# Designing a minibinder against a DUF317 domain-containing protein

A tryptophan is the most distinctive residue of this site on the DUF317 domain-containing protein from Actinomadura bangladeshensis. It sits in a helical stretch with leucines and arginines, with loop tyrosines nearby. All structures and binding effects here come from computation, not measurement.

Target sequence: MQADRTWVVPQGDPAAVMDAVLRTLAALNWKDVTRQGWTVHARTGSRLAFRLWGAYLAPGRRRFPVRTTVSVASSPSGPAVTMSVAGDEGWYAVRLPIVDRLLAEAATTLHTALENATIHTANDTGY

Starting minibinder, 65 residues: LKELIAEIASYMQELAKYLGGIMEHNYYEFMQYTNDPDEEIDEDELKSLLEEMKAAVAAAKAAAQ

Predicted structure:
């Protein structure tokens, strides 16, 4: 299962957008953050905790393992940010509807934070 | 490390008496994950999870009274 989001930062600076991405991932406590050029990879949650508690118990849901890839590219309208979020549970025997919802919720949370942070880089000269 | 895994597994089986098939399935997944040589197991995380399991079993027993 994978959730993808793309948005443009009008009048944004690609380097400032990338810095906002890195700061946002750090602020949300994403781990194993690595950067390869204009692409960033990170992970959150815990496979171990999720295998112990599972998707149907709150302690497992809170630690649902997710990985993300965020890329910044140039476009005529400003930097384009592409976010990909996928489950990081490794091999898991059962595909459950609740896991799809957990992934969608994680994607929405990260997208909202990244969009807000990256959009504000274009507004830093404001008032 | 093996002793921590076995102790957690024992508490998972105890909790299954109260939660049924959800915990029995989780026991299977946990044992497969911890026996996978390609997976790296954080001992500090195992210790934290053991304390969570102890608390969960105690709470389940109290609620059953």
């Amino acid at each position: 299962m994978q959730a993808d989001r793309t948005w443009v930062v009008p009048q944004g600076d690609p380097a400032a957008v990338m810095d906002a991405v890195l700061r946002t991932l750090a602020a949300l406590n994403w781990k194993d953050v690595t950067r390869q050029g204009w692409t960033v990879h990170a992970r959150t949650g815990s496979r171990l905790a999720f295998r112990l508690w599972g998707a149907y118990l709150a302690p497992g849901r809170r630690r649902f393992p997710v990985r993300t890839t965020v890329s910044v590219a140039s476009s005529p309208s400003g930097p384009a940010v592409t976010m990909s979020v996928a489950g990081d549970e490794g091999w898991y025997a059962v595909r459950l509807p609740i896991v799809d919802r957990l992934l969608a919720e994680a994607a929405t949370t990260l997208h909202t934070a990244l969009e807000n942070a990256t959009i504000h880089t274009a507004n830093d000269t404001g008032y | 490390l093996k002793e921590l895994i076995a102790e957690i597994a024992s508490y998972m089986q105890e909790l299954a008496k109260y939660l049924g098939g959800i915990m029995e399935h989780n026991y299977y997944e946990f044992m497969q994950y911890t026996n996978d040589p390609d997976e790296e197991i954080d001992e500090d995380e195992l210790k934290s999870l053991l304390e969570e399991m102890k608390a969960a079993v105690a709470a389940a027993k109290a609620a059953a009274q």

The binder has three helices. At the start, helices 2 and 3 meet the target's L48, L52 and W53, the end of helix 1 and the following loop reach its Y56 and L57, and acidic side chains pair with its R47, R51 and R63. Every swap is in the binder, and each trial is compared with the working design, the best so far.

## Trial 1: M23L/E29K

Predicted affinity for the target drops after M23L/E29K. Binder E29, on helix 2, had a salt bridge to target R51, a hydrogen bond to the A93 backbone and packing against Y92. Lysine only grazes that area. Loop position 23 is marginal either way, but binder I22 also loses target L57. Trading a salt bridge for so little may explain the drop, and neither swap is kept.

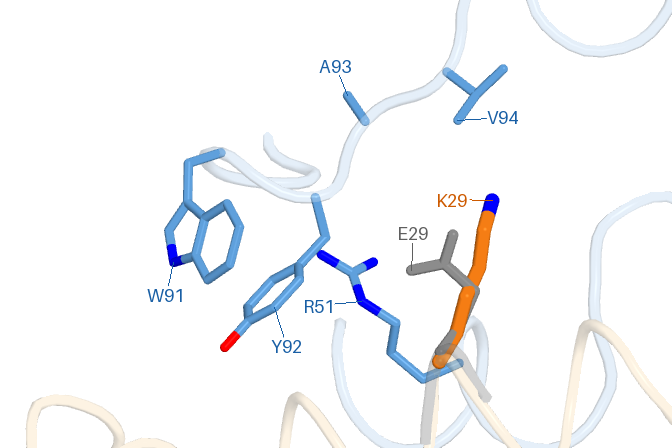
E29K near target R51, Y92 and A93, with the old side chain gray, the new one orange and target residues blue. Dashes in these pictures mark polar contacts in a single prediction; the discussion ignores those that don't recur across predictions.

## Trial 2: M12Q/E29R

All told, the M12Q/E29R variant is predicted to bind more strongly. On helix 1, Q12 keeps methionine's packing on target L52 and adds a hydrogen bond to its backbone, while binder N26 loses its hold on that residue. R29 gives up glutamate's contacts and lies against target V94, and binder M23 settles onto target L57.

The salt bridge at position 29 is evidently dispensable here. Glutamine's combination of packing and hydrogen bonding may help, but the swaps can't be credited separately. Both enter the working design.

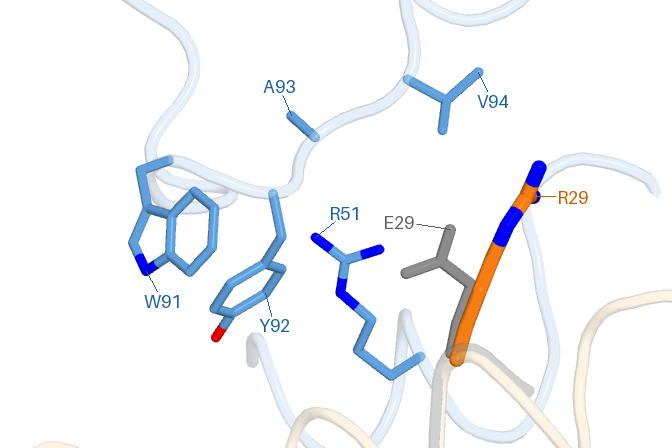
E29R beside target R51, Y92 and V94.

## Trial 3: I22L/Y33L

Relative to the working design, I22L/Y33L makes a better predicted binder. In the loop, I22 was touching only target L57, whereas L22 covers Y56 too. On helix 2, L33 meets the same target residues as tyrosine did: R47, L48 and R51. Binder R29 and F30 now rest on target R51, although F30 leaves L48, and binder D36 hydrogen-bonds to target W91.

Arginine's hydrocarbon stem is a useful packing surface, and the smaller leucine may let helix 2 fit it more closely. Both swaps carry forward.

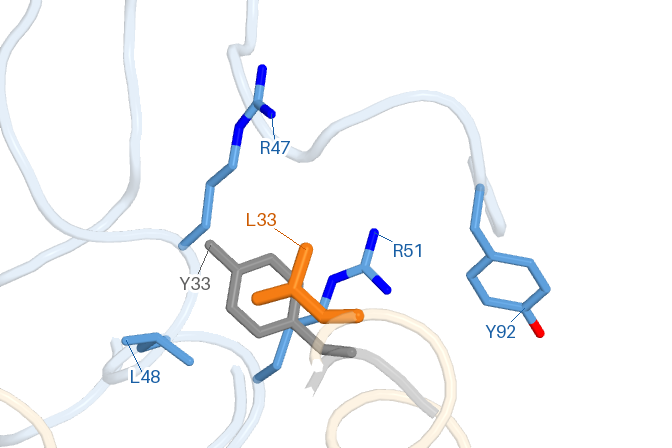
Y33L among target R47, L48 and R51.

## Trial 4: Q32R/E39D

When it comes to Q32R/E39D, predicted binding gets much worse. On helix 2, R32 gains a hydrogen bond to target Y92 but drops glutamine's packing on W91. In the following loop, D39 loses glutamate's salt bridge to target R47, plausibly because aspartate is one carbon shorter. Binder L33 also leaves R47, and binder R29 and F30 loosen their grip on target R51. The pair is discarded.

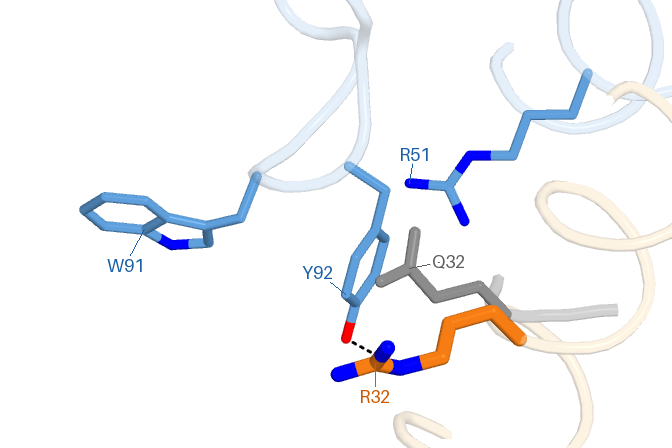
Q32R next to target R51, W91 and Y92.

## Trial 5: G21V/N26I

Modelled affinity falls sharply after G21V/N26I. Binder N26, on helix 2, was hydrogen-bonded to the backbone of target W53. Isoleucine's side chain cannot do that and merely brushes the area. V21 makes no lasting contact, and replacing glycine may strain the loop, which would fit neighboring L22 slipping off target L57. New packing of binder L15 on target W53 does not compensate, so the working design stands.

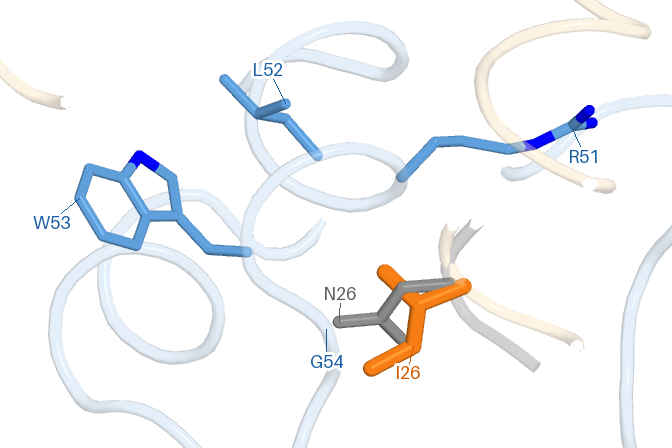
N26I alongside target R51, L52, W53 and G54.

## Trial 6: L15V/L22M/Q32M/L33M

Overall, the L15V/L22M/Q32M/L33M variant is expected to bind far more weakly. V15, on helix 1, packs better on target W53 than leucine did. Each methionine, however, drops a target partner: M22 loses L57, M32 loses Y92 and M33 loses R47. Leucine's branched shape may fit positions 22 and 33 better than a flexible chain, though the blame can't be divided. None is kept.

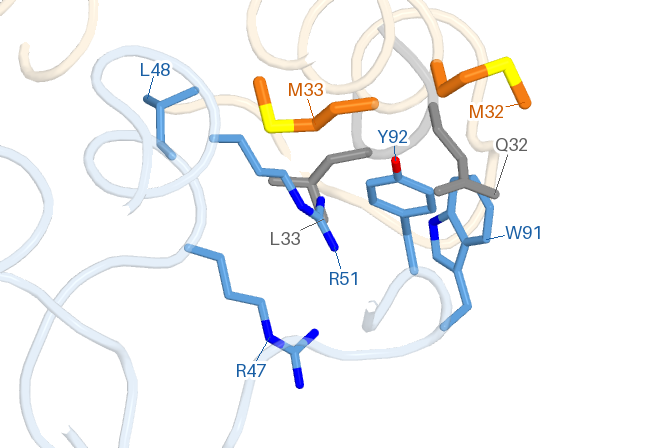
L33M and Q32M with target R47, L48, R51, W91 and Y92.

## Trial 7: Q32M/L33W/D36I/D42V

Against the working design, Q32M/L33W/D36I/D42V gives a poorer predicted binder. W33 lies on target L48 and L52, leaving R47 and R51, and binder F30 loses target R51 and L52. M32 retains only target Y92. In the loop, I36 trades a hydrogen bond to target W91 for packing on W91 and L48, while position 42 stays peripheral. The bulky indole seems to rearrange contacts more than add to them. These swaps are dropped.

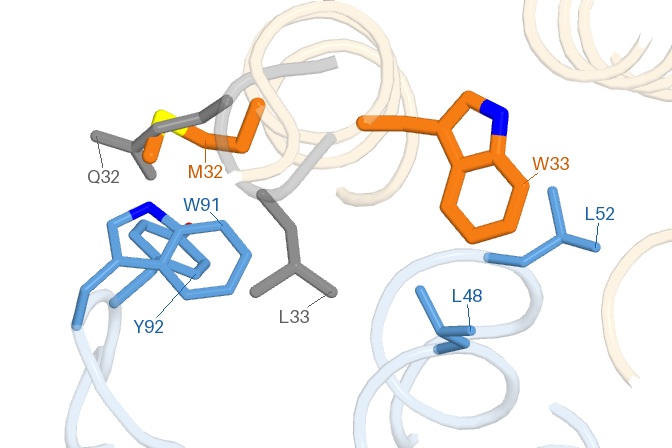
L33W and Q32M near target L48, L52, W91 and Y92, with the old binder laid onto the new pose.

## Trial 8: E52F/M53W

With E52F/M53W, predicted binding gets much worse. On helix 3, binder E52 had hydrogen-bonded to target W53 and paired with R63, while binder M53 packed on target L52 and W53. The variant has no reliable placement on the target, so its contacts can't be read. Phenylalanine cannot supply those polar bonds, and tryptophan may crowd the interface. Neither stays.

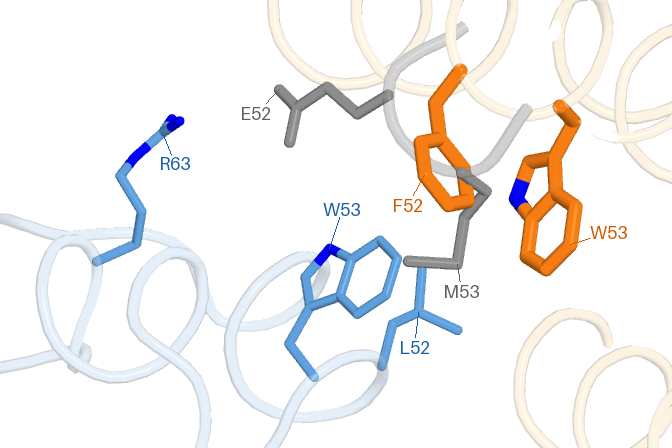
E52F and M53W with target L52, W53 and R63.

## Trial 9: R29L/L49R

Computed affinity is greatly reduced after R29L/L49R. L29 preserves arginine's backbone hydrogen bond to target R51 and its packing on R51 and Y92, and adds V94. On helix 3, binder L49 had covered target L48, A49 and L52. R49 loses L48 and brings a positive charge close to target R63. Repulsion and poorer hydrophobic cover are the likelier problem, and the pair is rejected.

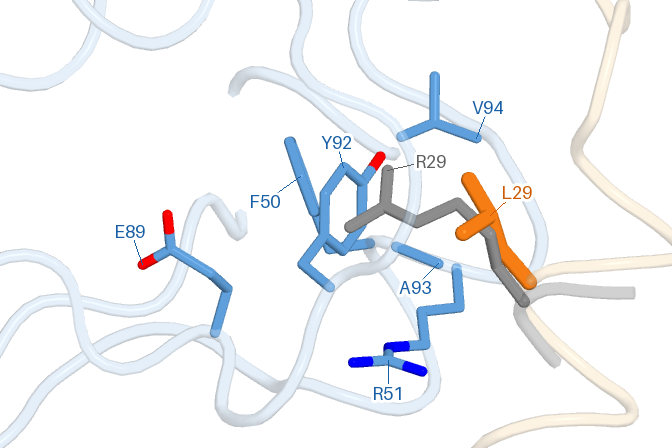
R29L beside target R51, Y92 and V94.

## Trial 10: Q32V/L49Y

Taken together, Q32V/L49Y is predicted to weaken binding greatly. No dependable pose emerges. Valine may be too short to reach target W91 and Y92 as binder Q32 did, and tyrosine may be too large for the space binder L49 filled against target L48, A49 and L52. The working design is unchanged.

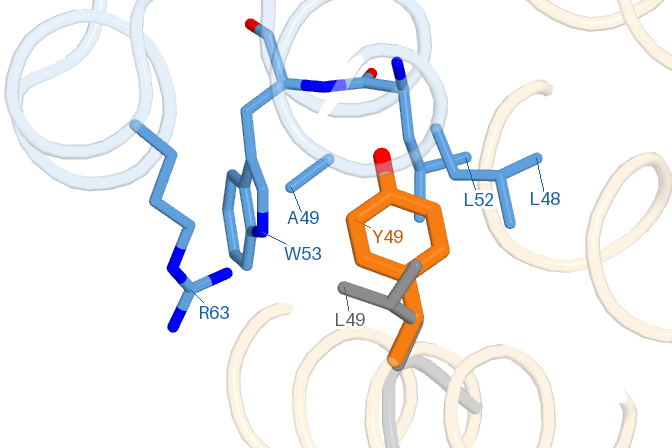
L49Y near target L48, A49 and L52, with the variant laid onto the earlier design's pose.

## Trial 11: R29Q/L33Q

Compared with the working design, R29Q/L33Q makes a much poorer predicted binder. Q29 still lies on target R51 and Y92 but loses the backbone hydrogen bond to R51. Q33 keeps target L48 and R51 and loses R47, while binder I41 comes off target L48. A polar amide probably suits this largely hydrocarbon surface poorly, even with a new salt bridge from binder E39 to target R51. Both swaps are set aside.

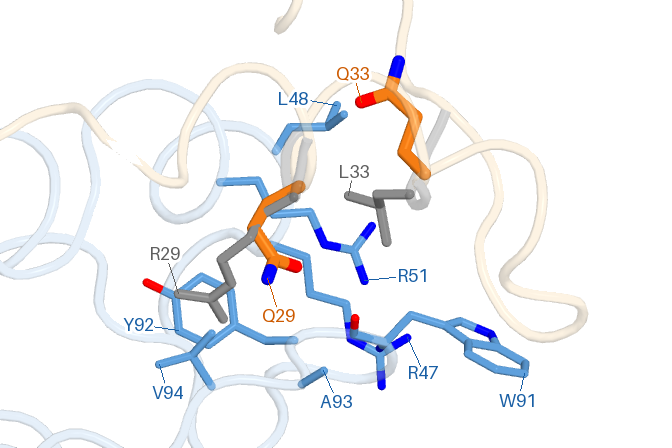
R29Q and L33Q with target R47, L48, R51 and Y92.

## Trial 12: N26E/F30N/E45D/L49N

As for N26E/F30N/E45D/L49N, modelled binding gets far worse. E26 rests on target W53 and G54 without asparagine's hydrogen bond to the backbone. N30 only skims target R51 and L52, where phenylalanine packed. On helix 3, D45 retains glutamate's contacts with target S46 and L48, while N49 hydrogen-bonds to target W53 but loses L48. Stripping two hydrophobic side chains from around the target's leucines is a plausible cause. Nothing carries forward.

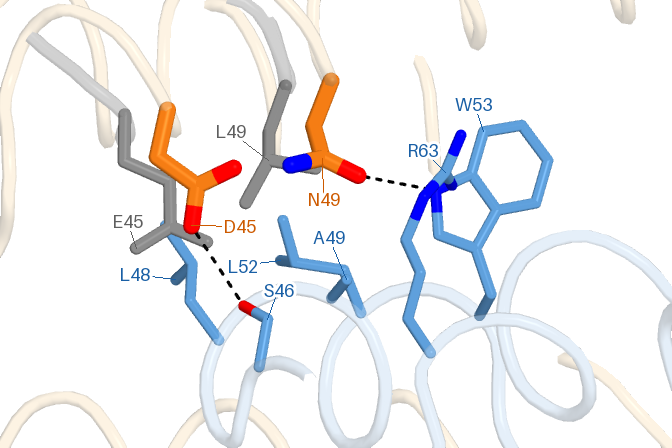
L49N and E45D with target S46, L48, A49, L52 and W53.

## Trial 13: I8A/R29K/L49G/M53N

Expected affinity drops steeply after I8A/R29K/L49G/M53N. Binder I8 on helix 1, and L49 and M53 on helix 3, all packed on target L52, and each becomes smaller or polar. Glycine can also destabilize a helix. The complex is too uncertain to show whether K29 keeps arginine's contacts with target R51 and Y92. The variant is discarded.

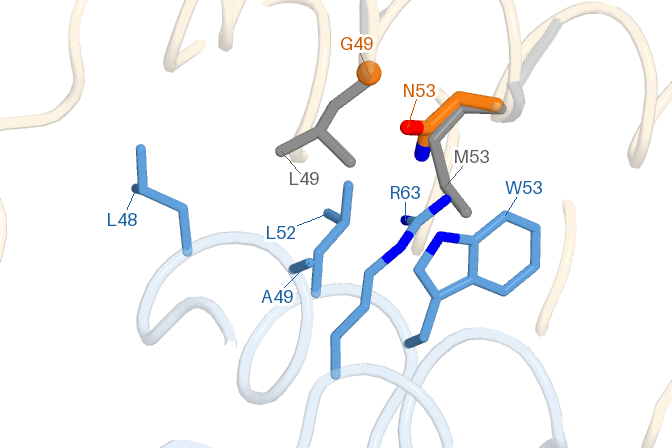
L49G and M53N near target L48, L52 and W53, with the variant laid onto the earlier design's pose.

## Trial 14: R29I/L33W

All told, the R29I/L33W variant binds far more weakly in the prediction. I29 keeps the packing on target R51 and Y92 but not the backbone hydrogen bond. W33 touches target L48 and R51 and, like the other replacements for L33, misses R47. Binder N26 shifts its hydrogen bond from the target's W53 backbone to that of R51, suggesting that helix 2 sits differently. Neither swap is adopted.

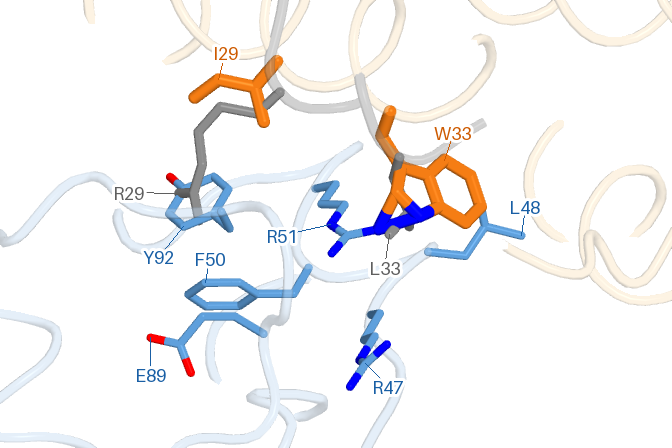
R29I and L33W with target R47, L48, R51 and Y92.

## Trial 15: L1S/F30Y/T34V/A58K

Relative to the working design, L1S/F30Y/T34V/A58K yields a better predicted binder. On helix 2, Y30 packs on target L48 and L52, where phenylalanine met R51 and L52. Position 34 only grazes target L48 before and after, and positions 1 and 58 make no steady contact. Binder D36 loses its hydrogen bond to target W91.

A ring spanning both leucines could help, but the contacts don't clearly explain the gain. All four swaps join the working design.

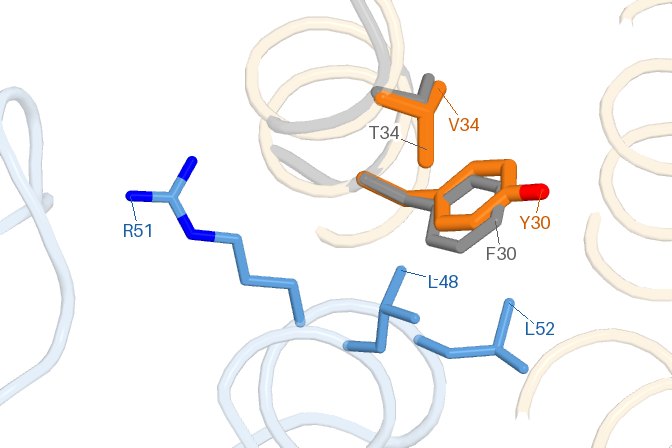
F30Y and T34V beside target L48, R51 and L52.

## Trial 16: L22M/E45G

When it comes to L22M/E45G, predicted binding gets much worse. Binder L22 covered target Y56 and L57, while methionine just brushes Y56, missing L57 as it did in trial 6. G45 has no side chain to replace glutamate's hydrogen bond to target S46 or its packing on L48. Binder Q32 also loses a hydrogen bond to target R51. Both swaps probably cost something, and neither is kept.

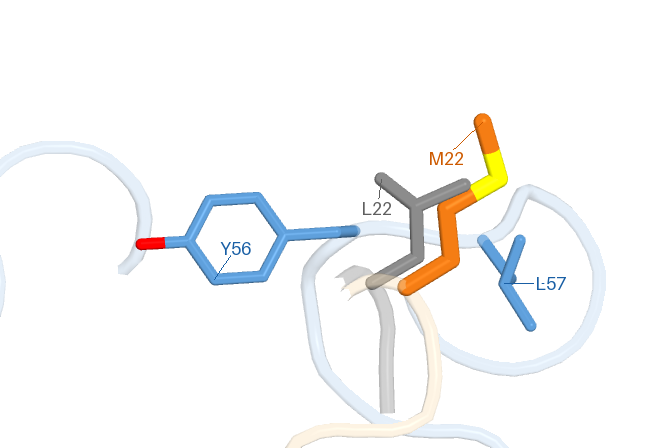
L22M next to target Y56 and L57.

## What this target wants from a binder

The best design comes from trial 15 and carries L1S/M12Q/I22L/E29R/F30Y/Y33L/T34V/A58K. It is predicted to bind far better than the start, with a confidently modelled interface.

Final sequence: SKELIAEIASYQQELAKYLGGLMEHNYYRYMQLVNDPDEEIDEDELKSLLEEMKAAVKAAKAAAQ

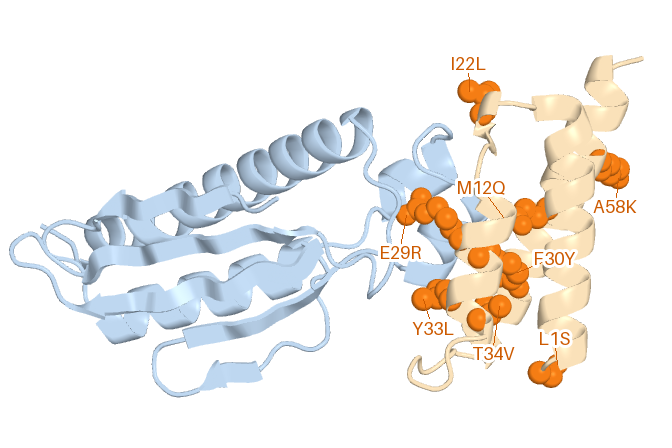
The final complex, with the target pale blue, the binder pale orange and side chains that differ from the start as orange spheres.

Swaps always came in groups, so preferences at single positions are inferences. The predictions favor hydrophobic cover over the target's L48, L52 and W53, supplied by binder I8, I41, L46, L49, M53 and A56, plus an aromatic ring at position 30. Leucine is favored at binder position 22, against target Y56 and L57, and at position 33, against target R47, L48 and R51.

Around that core, they favor amides at binder positions 12 and 26 to hydrogen-bond with the target backbone at L52 and W53. Binder R29 and Q32 hold target R51, and glutamates at 39, 45 and 52 reach target R47, S46 and R63, respectively.

The predictions disfavor replacing binder L49 with anything tiny, polar, charged or aromatic, putting methionine at 22, or putting tryptophan, methionine or glutamine at 33. They also argue against enlarging binder positions 52 and 53 together, or exchanging a well-placed polar contact for hydrophobic bulk.